Side chain swaps in a minibinder for seryl-tRNA synthetase

Seryl-tRNA synthetase is the enzyme that attaches serine to its transfer RNA. The target here was a sequence from the Variovorax protein, possibly a single domain of it. Its site ran along two helical stretches and the loop between them, mixing alanines and larger hydrophobic residues with several charged ones.

The target sequence: MPKQTRPATQENATGIVKALKENKEAAQAVEKAADELAVVHAVLDSELPKDSISPDANQAVERASQIEKQLTASSEKLKEVNESLERELSKGSP

The starting design, a helical minibinder of 86 residues: SAKKLLLLTLKLHIKLAGSGHLFQLAPAIDVLIQLIVIEAADDGDKKLVKELEQIIEEAKNDPKVKEAGEIAQKSFDFNKEKYINN

Here is the predicted structure of the unmutated complex.
């Protein structure tokens, strides 16, 4: 009987901590992906001949810039959510 | 080089999409494939096309990223038809 007093609560907290760690790693990786896409955009923007660039190539370069900004915003939002969850977990462990 | 950077960036995005962020990263995978195919078409670079095919095939065979690999395959097929096979 005593082994049933805490197992679900402890297992849920352990699972949430693991998920939070994985989400922090994902937020950092999405930020890195956004930063690398920004470098790709800058390199292509400087190296593509502007007077001979096709409209499709120009649109793809601009699209890459827009996607980089979306990934940056997503990474920042993930970091804010993770910080909020971490504060909630800290309330349970004073 | 830009070609090498594009390939490495694509591999990273495919790997990250497998960690549960496929919706956010699918547009980036698509645009990276589009950029690689355009670069390959401009230079007649068949080796670059084969390297891209290998990345996509490896992703389709990896259970962790299989769905991202299928999206990458559809993007590659569309862009190859548009810029190489036209």
């Amino acid at each position: 009987m005593p082994k049933q007093t805490r197992p679900a609560t402890q297992e849920n907290a352990t699972g949430i901590v693991k998920a939070l760690k994985e989400n922090k790693e994902a937020a950092q990786a999405v930020e890195k992906a956004a930063d690398e896409l920004a470098v790709v955009h800058a390199v292509l923007d400087s190296e593509l001949p502007k007077d001979s660039i096709s409209p499709d190539a120009n649109q793809a370069v601009e699209r890459a810039s827009q996607i980089e900004k979306q990934l940056t915003a997503s990474s920042e939002k993930l970091k804010e959510v993770n910080e909020s969850l971490e504060r909630e977990l800290s309330k349970g462990s004073p | 080089s830009a070609k090498k950077l594009l390939l490495l960036t694509l591999k990273l995005h495919i790997k990250l999409a497998g960690s549960g962020h496929l919706f956010q990263l699918a547009p980036a995978i698509d645009v990276l494939i589009q950029l690689i195919v355009i670069e390959a078409a401009d230079d007649g670079d068949k080796k670059l096309v084969k390297e891209l095919e290998q990345i996509i095939e490896e992703a389709k065979n990896d259970p962790k990223v299989k769905e991202a690999g299928e999206i990458a395959q559809k993007s590659f097929d569309f862009n190859k038809e548009k810029y190489i096979n036209n």

All structures and outcomes here came from a prediction model, not from lab measurements. Each mutant made one swap in the current lead, the best design up to that point, and was compared with it.

L35G removed a side chain from the binder's second helix, where Leu35 had rested against the target's Leu44 and Ala60. The mutant scored far below the starting design, and the model could not place it reliably. Glycine probably left a hole in the hydrophobic packing and made the helix more flexible.

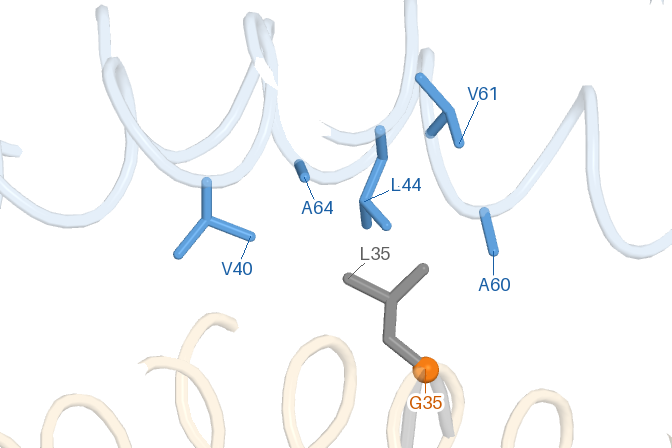
L35G overlaid on the earlier pose, with the old side chain gray, the new residue orange and target residues, including Leu44 and Ala60, blue. Here and below, any dashes link polar atoms that lie close in one sampled model; the text follows the consensus of the predictions, so the two can differ.

S19Q changed Ser19, in the binder's first helix, which had no consistent contact with the target. This mutant scored above the starting design and became the current lead. Gln19 made no consistent contact either, although the binder's His21 now reached the target's Ala29. The benefit may have been indirect, since glutamine suits a helix better than serine does.

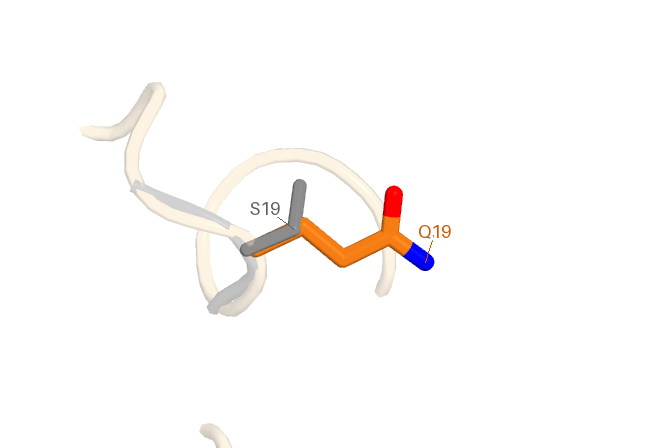
S19Q, with the old binder overlaid on the new pose and no target residue close enough to draw.

I38M put methionine in place of the binder's Ile38, a second-helix residue lying against the target's Asp56 and Ala57. It scored below the current lead. Met38 touched the same pair, so the contacts did not explain the drop. Perhaps the compact, branched shape of isoleucine fitted more snugly.

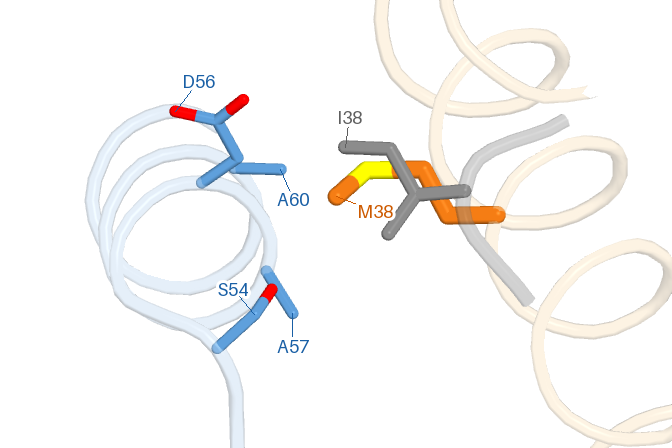
I38M beside the target's Asp56 and Ala57.

One position along the binder, E39Y replaced Glu39, which only grazed the target's Leu44 and Leu48. The mutant scored above the current lead, and the swap was carried forward with S19Q. Tyr39 settled against the target's Leu48. An aromatic ring was probably a better neighbor for that hydrophobic loop residue than a charged carboxylate, which prefers to stay in water.

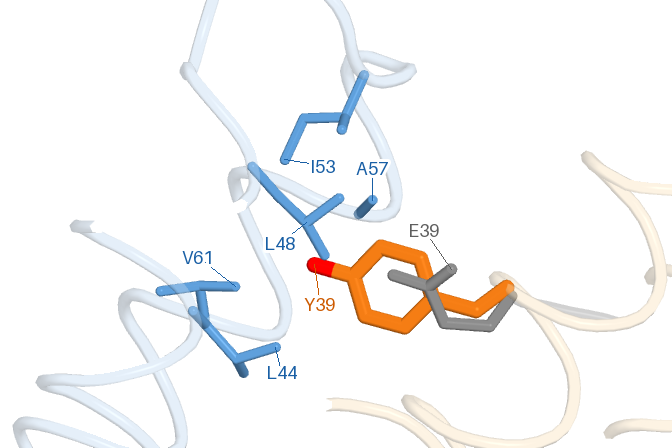
E39Y with the target's Leu44, Leu48, Ile53 and Ala57.

In the binder's first helix, H13W replaced His13, which lay against the target's Ala33 and hydrogen-bonded to its backbone. The result scored far below the current lead, with no dependable arrangement of the complex. Reaching a backbone takes a close approach, and tryptophan's double ring was probably too large to allow one.

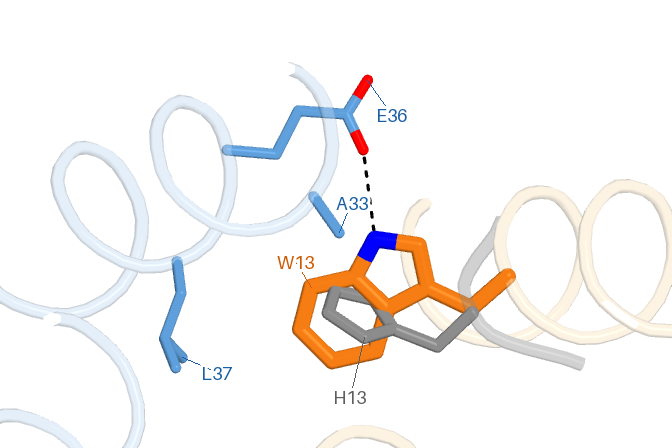
H13W near the target's Ala33, Glu36 and Leu37.

L12Y changed the neighboring binder residue, Leu12, which leaned on the target's Lys32 and Glu36. This mutant scored below the current lead. Tyr12 kept both partners, but the binder's Leu25 lost contact with the target's Ala33. The extra bulk may have nudged the binder away from packing elsewhere.

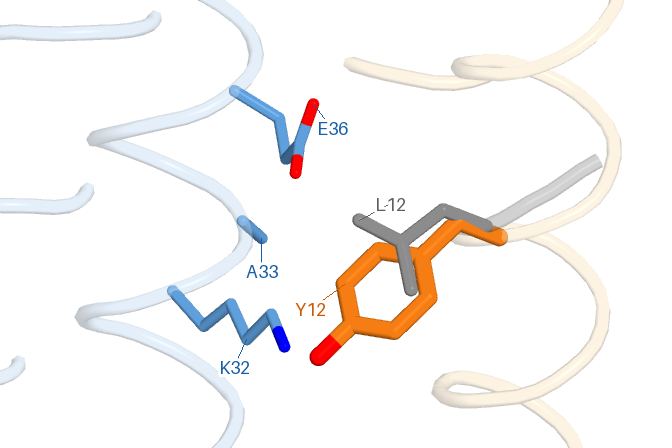
L12Y alongside the target's Lys32, Ala33 and Glu36.

V31L added one carbon to Val31, in the binder's second helix, which nestled among the target's Arg63, Ala64 and Ile67. It scored far below the current lead. Leu31 kept those partners and also reached the target's Leu37 and Ala60. However, the binder's Pro27, Gln34 and Leu35 lost their packing against the target's Ile67, Ala60 and Val61, respectively. The longer side chain seemed to act as a wedge, gaining contacts at its neighbors' expense.

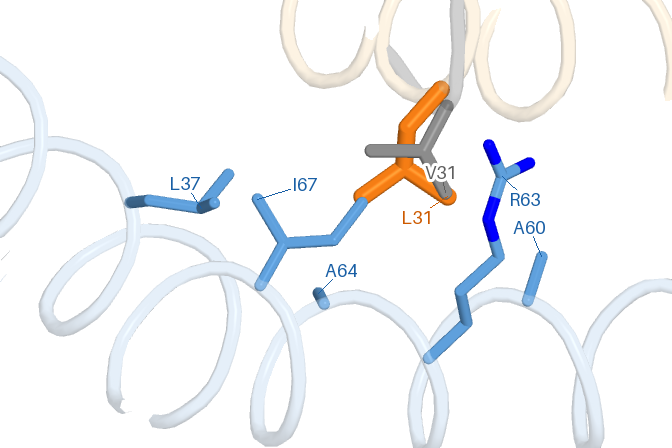
V31L among the target's Leu37, Ala60, Arg63, Ala64 and Ile67.

With I38R, a positive charge replaced the binder's Ile38 beside the target's Asp56 and Ala57. The mutant scored far below the current lead and had no trustworthy pose. Arginine can pair with aspartate, but here its length and charge probably cost more in close packing than any such pairing could repay.

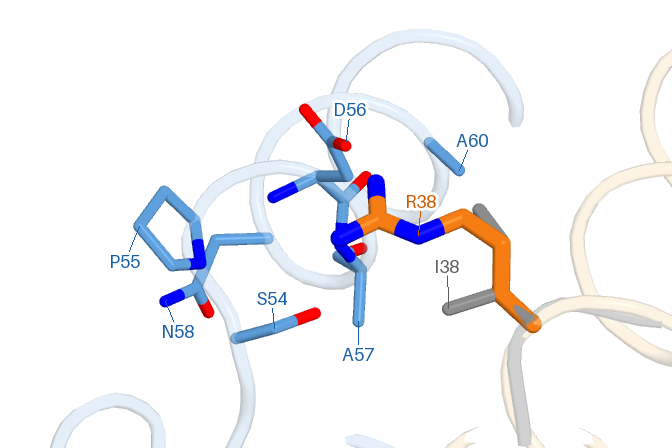
I38R overlaid on the earlier pose, near the target's Ser54, Asp56 and Ala57.

L5M altered Leu5, early in the binder's first helix, where it covered the target's Val39, Val40 and Val43. This one scored below the current lead. Met5 met the same valines, leaving no clear explanation in the contacts.

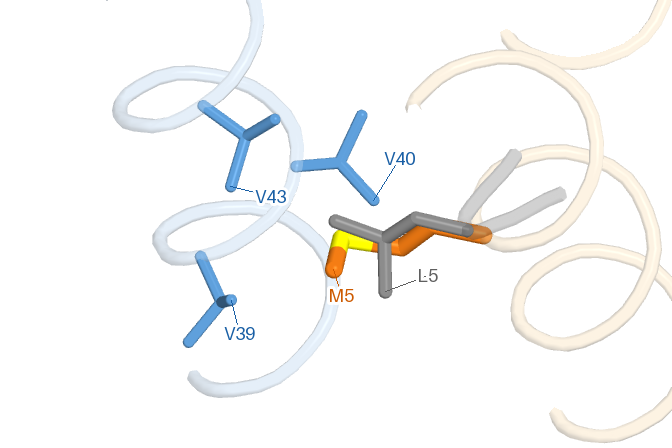
L5M facing the target's Val39, Val40 and Val43.

I38Y brought an aromatic ring to the spot where the binder's Ile38 met the target's Asp56 and Ala57. It scored far below the current lead. Tyr38 retained both contacts and added a hydrogen bond to the target's Ser54, while the binder's Leu35 parted from the target's Val61. Together with methionine and arginine, this suggested that side chains longer than isoleucine fitted poorly here.

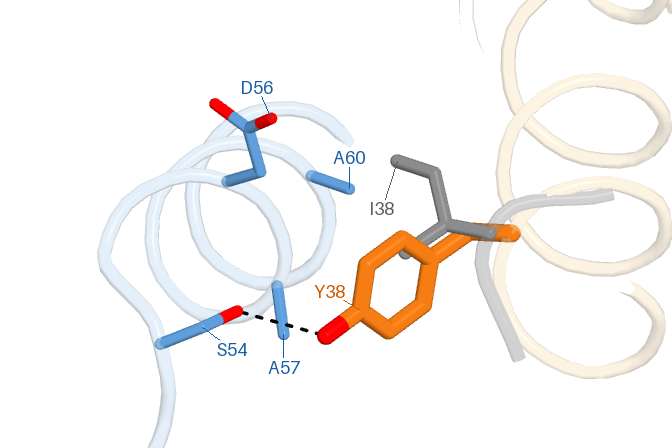
I38Y with the target's Ser54, Asp56 and Ala57.

At the binder's N-terminus, S1H replaced Ser1, which just brushed the target's Glu47. The mutant scored below the current lead. His1 made the same marginal contact, so the cause was unclear.

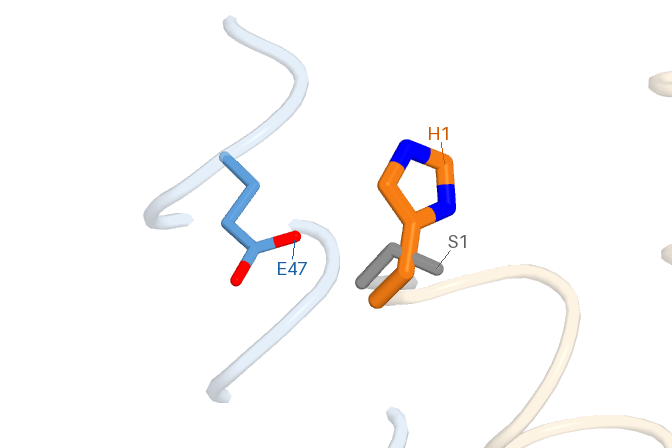
S1H near the target's Glu47.

L25A shortened Leu25, in the binder's second helix, which spanned the target's Ala33 and Leu71. The result scored far below the current lead, and its placement on the target was uncertain. Leucine had touched both helical stretches of the site, and alanine's lone methyl group was probably too short to bridge them.

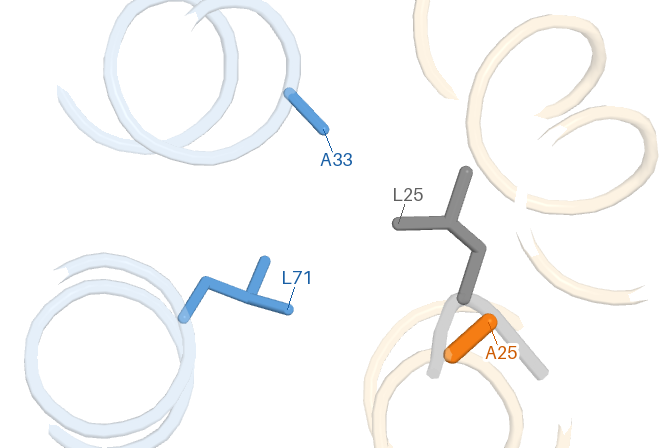
L25A with the target's Ala33 and Leu71.

Further along that binder helix, D30Y replaced Asp30, which formed a salt bridge with the target's Arg63. It scored far below the current lead. Tyr30 found no lasting partner, though the binder's Tyr83 gained a hydrogen bond to the target's Asp56. That bond apparently could not make up for the lost charge pair.

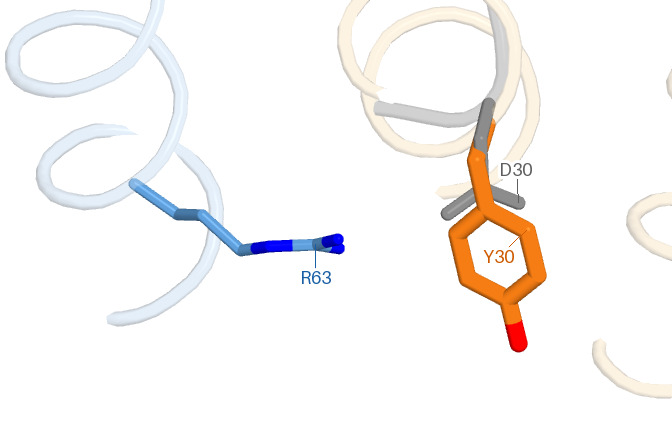
D30Y beside the target's Arg63.

V31F placed phenylalanine where the binder's Val31 touched the target's Arg63, Ala64 and Ile67. The mutant scored far below the current lead, and no convincing complex emerged. As with leucine, crowding was the likely cause.

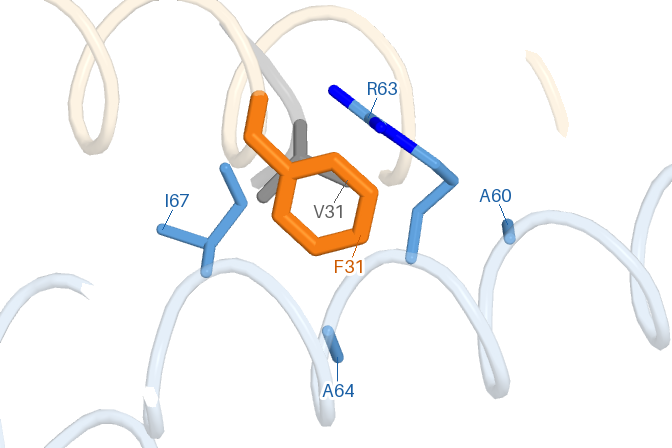
V31F among the target's Ala60, Arg63, Ala64 and Ile67.

V31E gave the same binder position an acidic side chain, in place of the valine next to the target's Arg63, Ala64 and Ile67. This too scored far below the current lead, without a reliable pose. Despite the nearby arginine, glutamate probably brought both excess length and a charge into a tight, largely hydrophobic space.

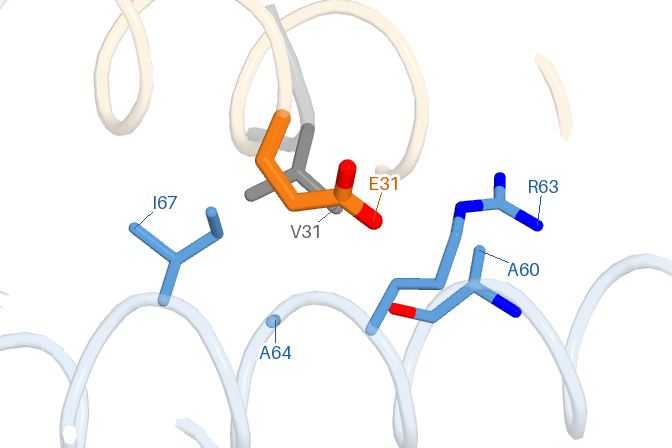
V31E with the target's Ala60, Arg63, Ala64 and Ile67.

L5S traded the binder's Leu5, which lay across the target's Val39, Val40 and Val43, for a small polar residue. It scored about level with the current lead, which stayed in place. Ser5 only skimmed the target's Val40 and Val43. Losing the packing cost little, while methionine had kept it and fared worse, so touching these valines from this position seemed to count for little.

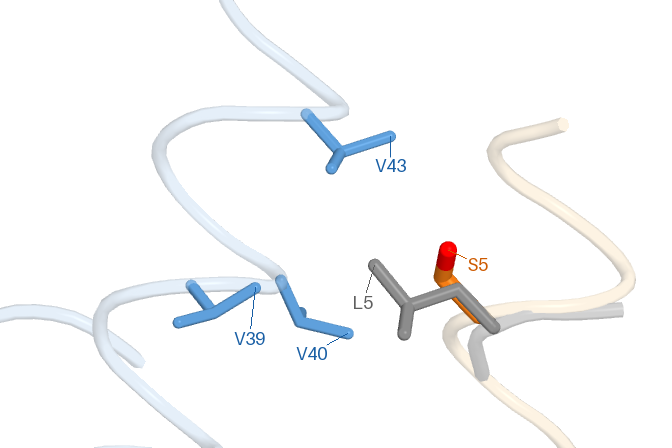
L5S opposite the target's Val39, Val40 and Val43.

In the binder's second helix, Q34I replaced Gln34, which rested on the target's Ala60 and hydrogen-bonded to its Arg63. The mutant scored far below the current lead and could not be positioned with confidence. Isoleucine's side chain cannot make that bond, and its branched shape may also have fitted badly.

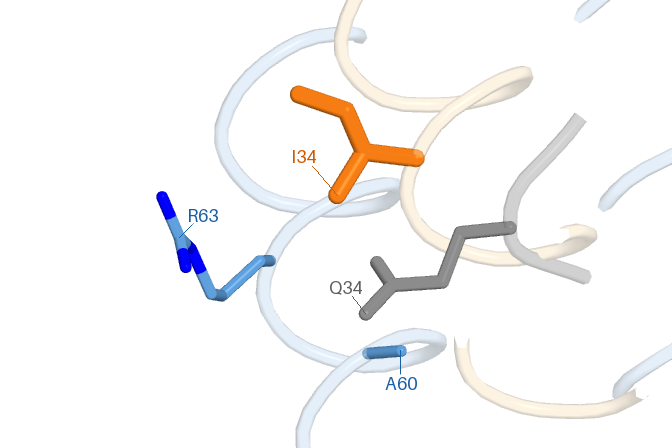
Q34I next to the target's Ala60 and Arg63.

D42Y changed Asp42, late in the same binder helix, which lightly touched Ser54 in the target's loop. It scored below the current lead. Tyr42 hydrogen-bonded to the backbone of the target's Ser52 and lay against its Ile53. The target's Asp56 also gained a salt bridge with the binder's Lys82 and a hydrogen bond with the binder's Tyr83. These gains left the decline unexplained, a reminder that more contacts need not mean stronger predicted binding.

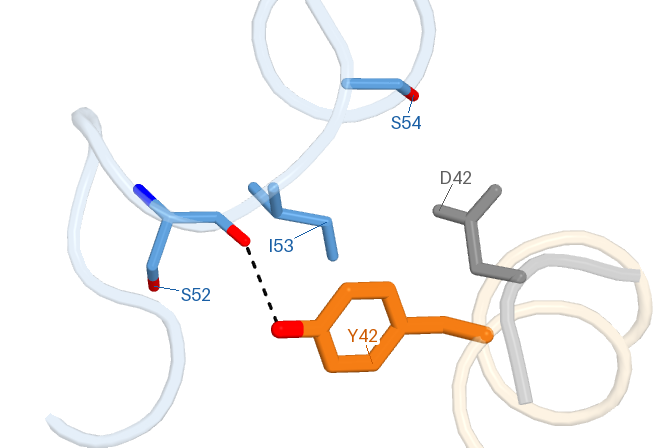
D42Y by the target's Ser52, Ile53 and Ser54.

L12S put serine in place of the binder's Leu12, which sat against the target's Lys32 and Glu36. The mutant scored far above the current lead and took its place. Ser12 hydrogen-bonded to the target's Glu36, and the binder's His13 now both touched and hydrogen-bonded to that glutamate. A small hydroxyl probably suited this charged patch and left room for the histidine to engage, which neither leucine nor the bulkier tyrosine had done.

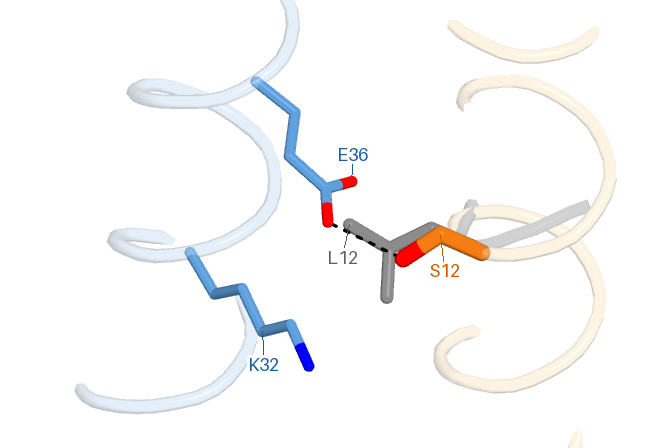
L12S with the target's Lys32 and Glu36.

The best design overall was L12S/S19Q/E39Y, which scored far above the start and had a confidently predicted interface.

Its sequence: SAKKLLLLTLKSHIKLAGQGHLFQLAPAIDVLIQLIVIYAADDGDKKLVKELEQIIEEAKNDPKVKEAGEIAQKSFDFNKEKYINN

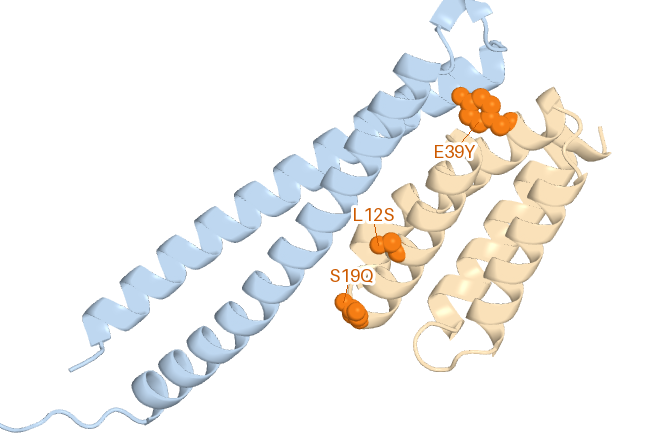
The final complex, with the target pale blue, the binder pale orange and the L12S/S19Q/E39Y side chains as orange spheres.

For this target, the predictions favored closely fitted hydrophobic residues along the binder's second helix. Leu25 bridged the target's Ala33 and Leu71, Val31 fitted against its Ala64 and Ile67, Leu35 covered its Leu44, Ala60 and Val61, and Ile38 met its Asp56 and Ala57. Tyrosine at binder position 39 extended this strip to the target's Leu48.

Beside that strip, they favored polar partners for the target's charges: the binder's Asp30 and Gln34 for Arg63, and its Ser12 and His13 for Glu36. Glutamine was preferred to serine at binder position 19, away from direct contact, while position 5 accepted leucine or serine more readily than methionine.

In the binder, the predictions argued against trimming Leu25 or Leu35, lengthening Val31 or Ile38, adding bulk at positions 12 and 13, and giving up either bond to the target's Arg63. They also disfavored, less strongly, histidine at position 1 and tyrosine at position 42.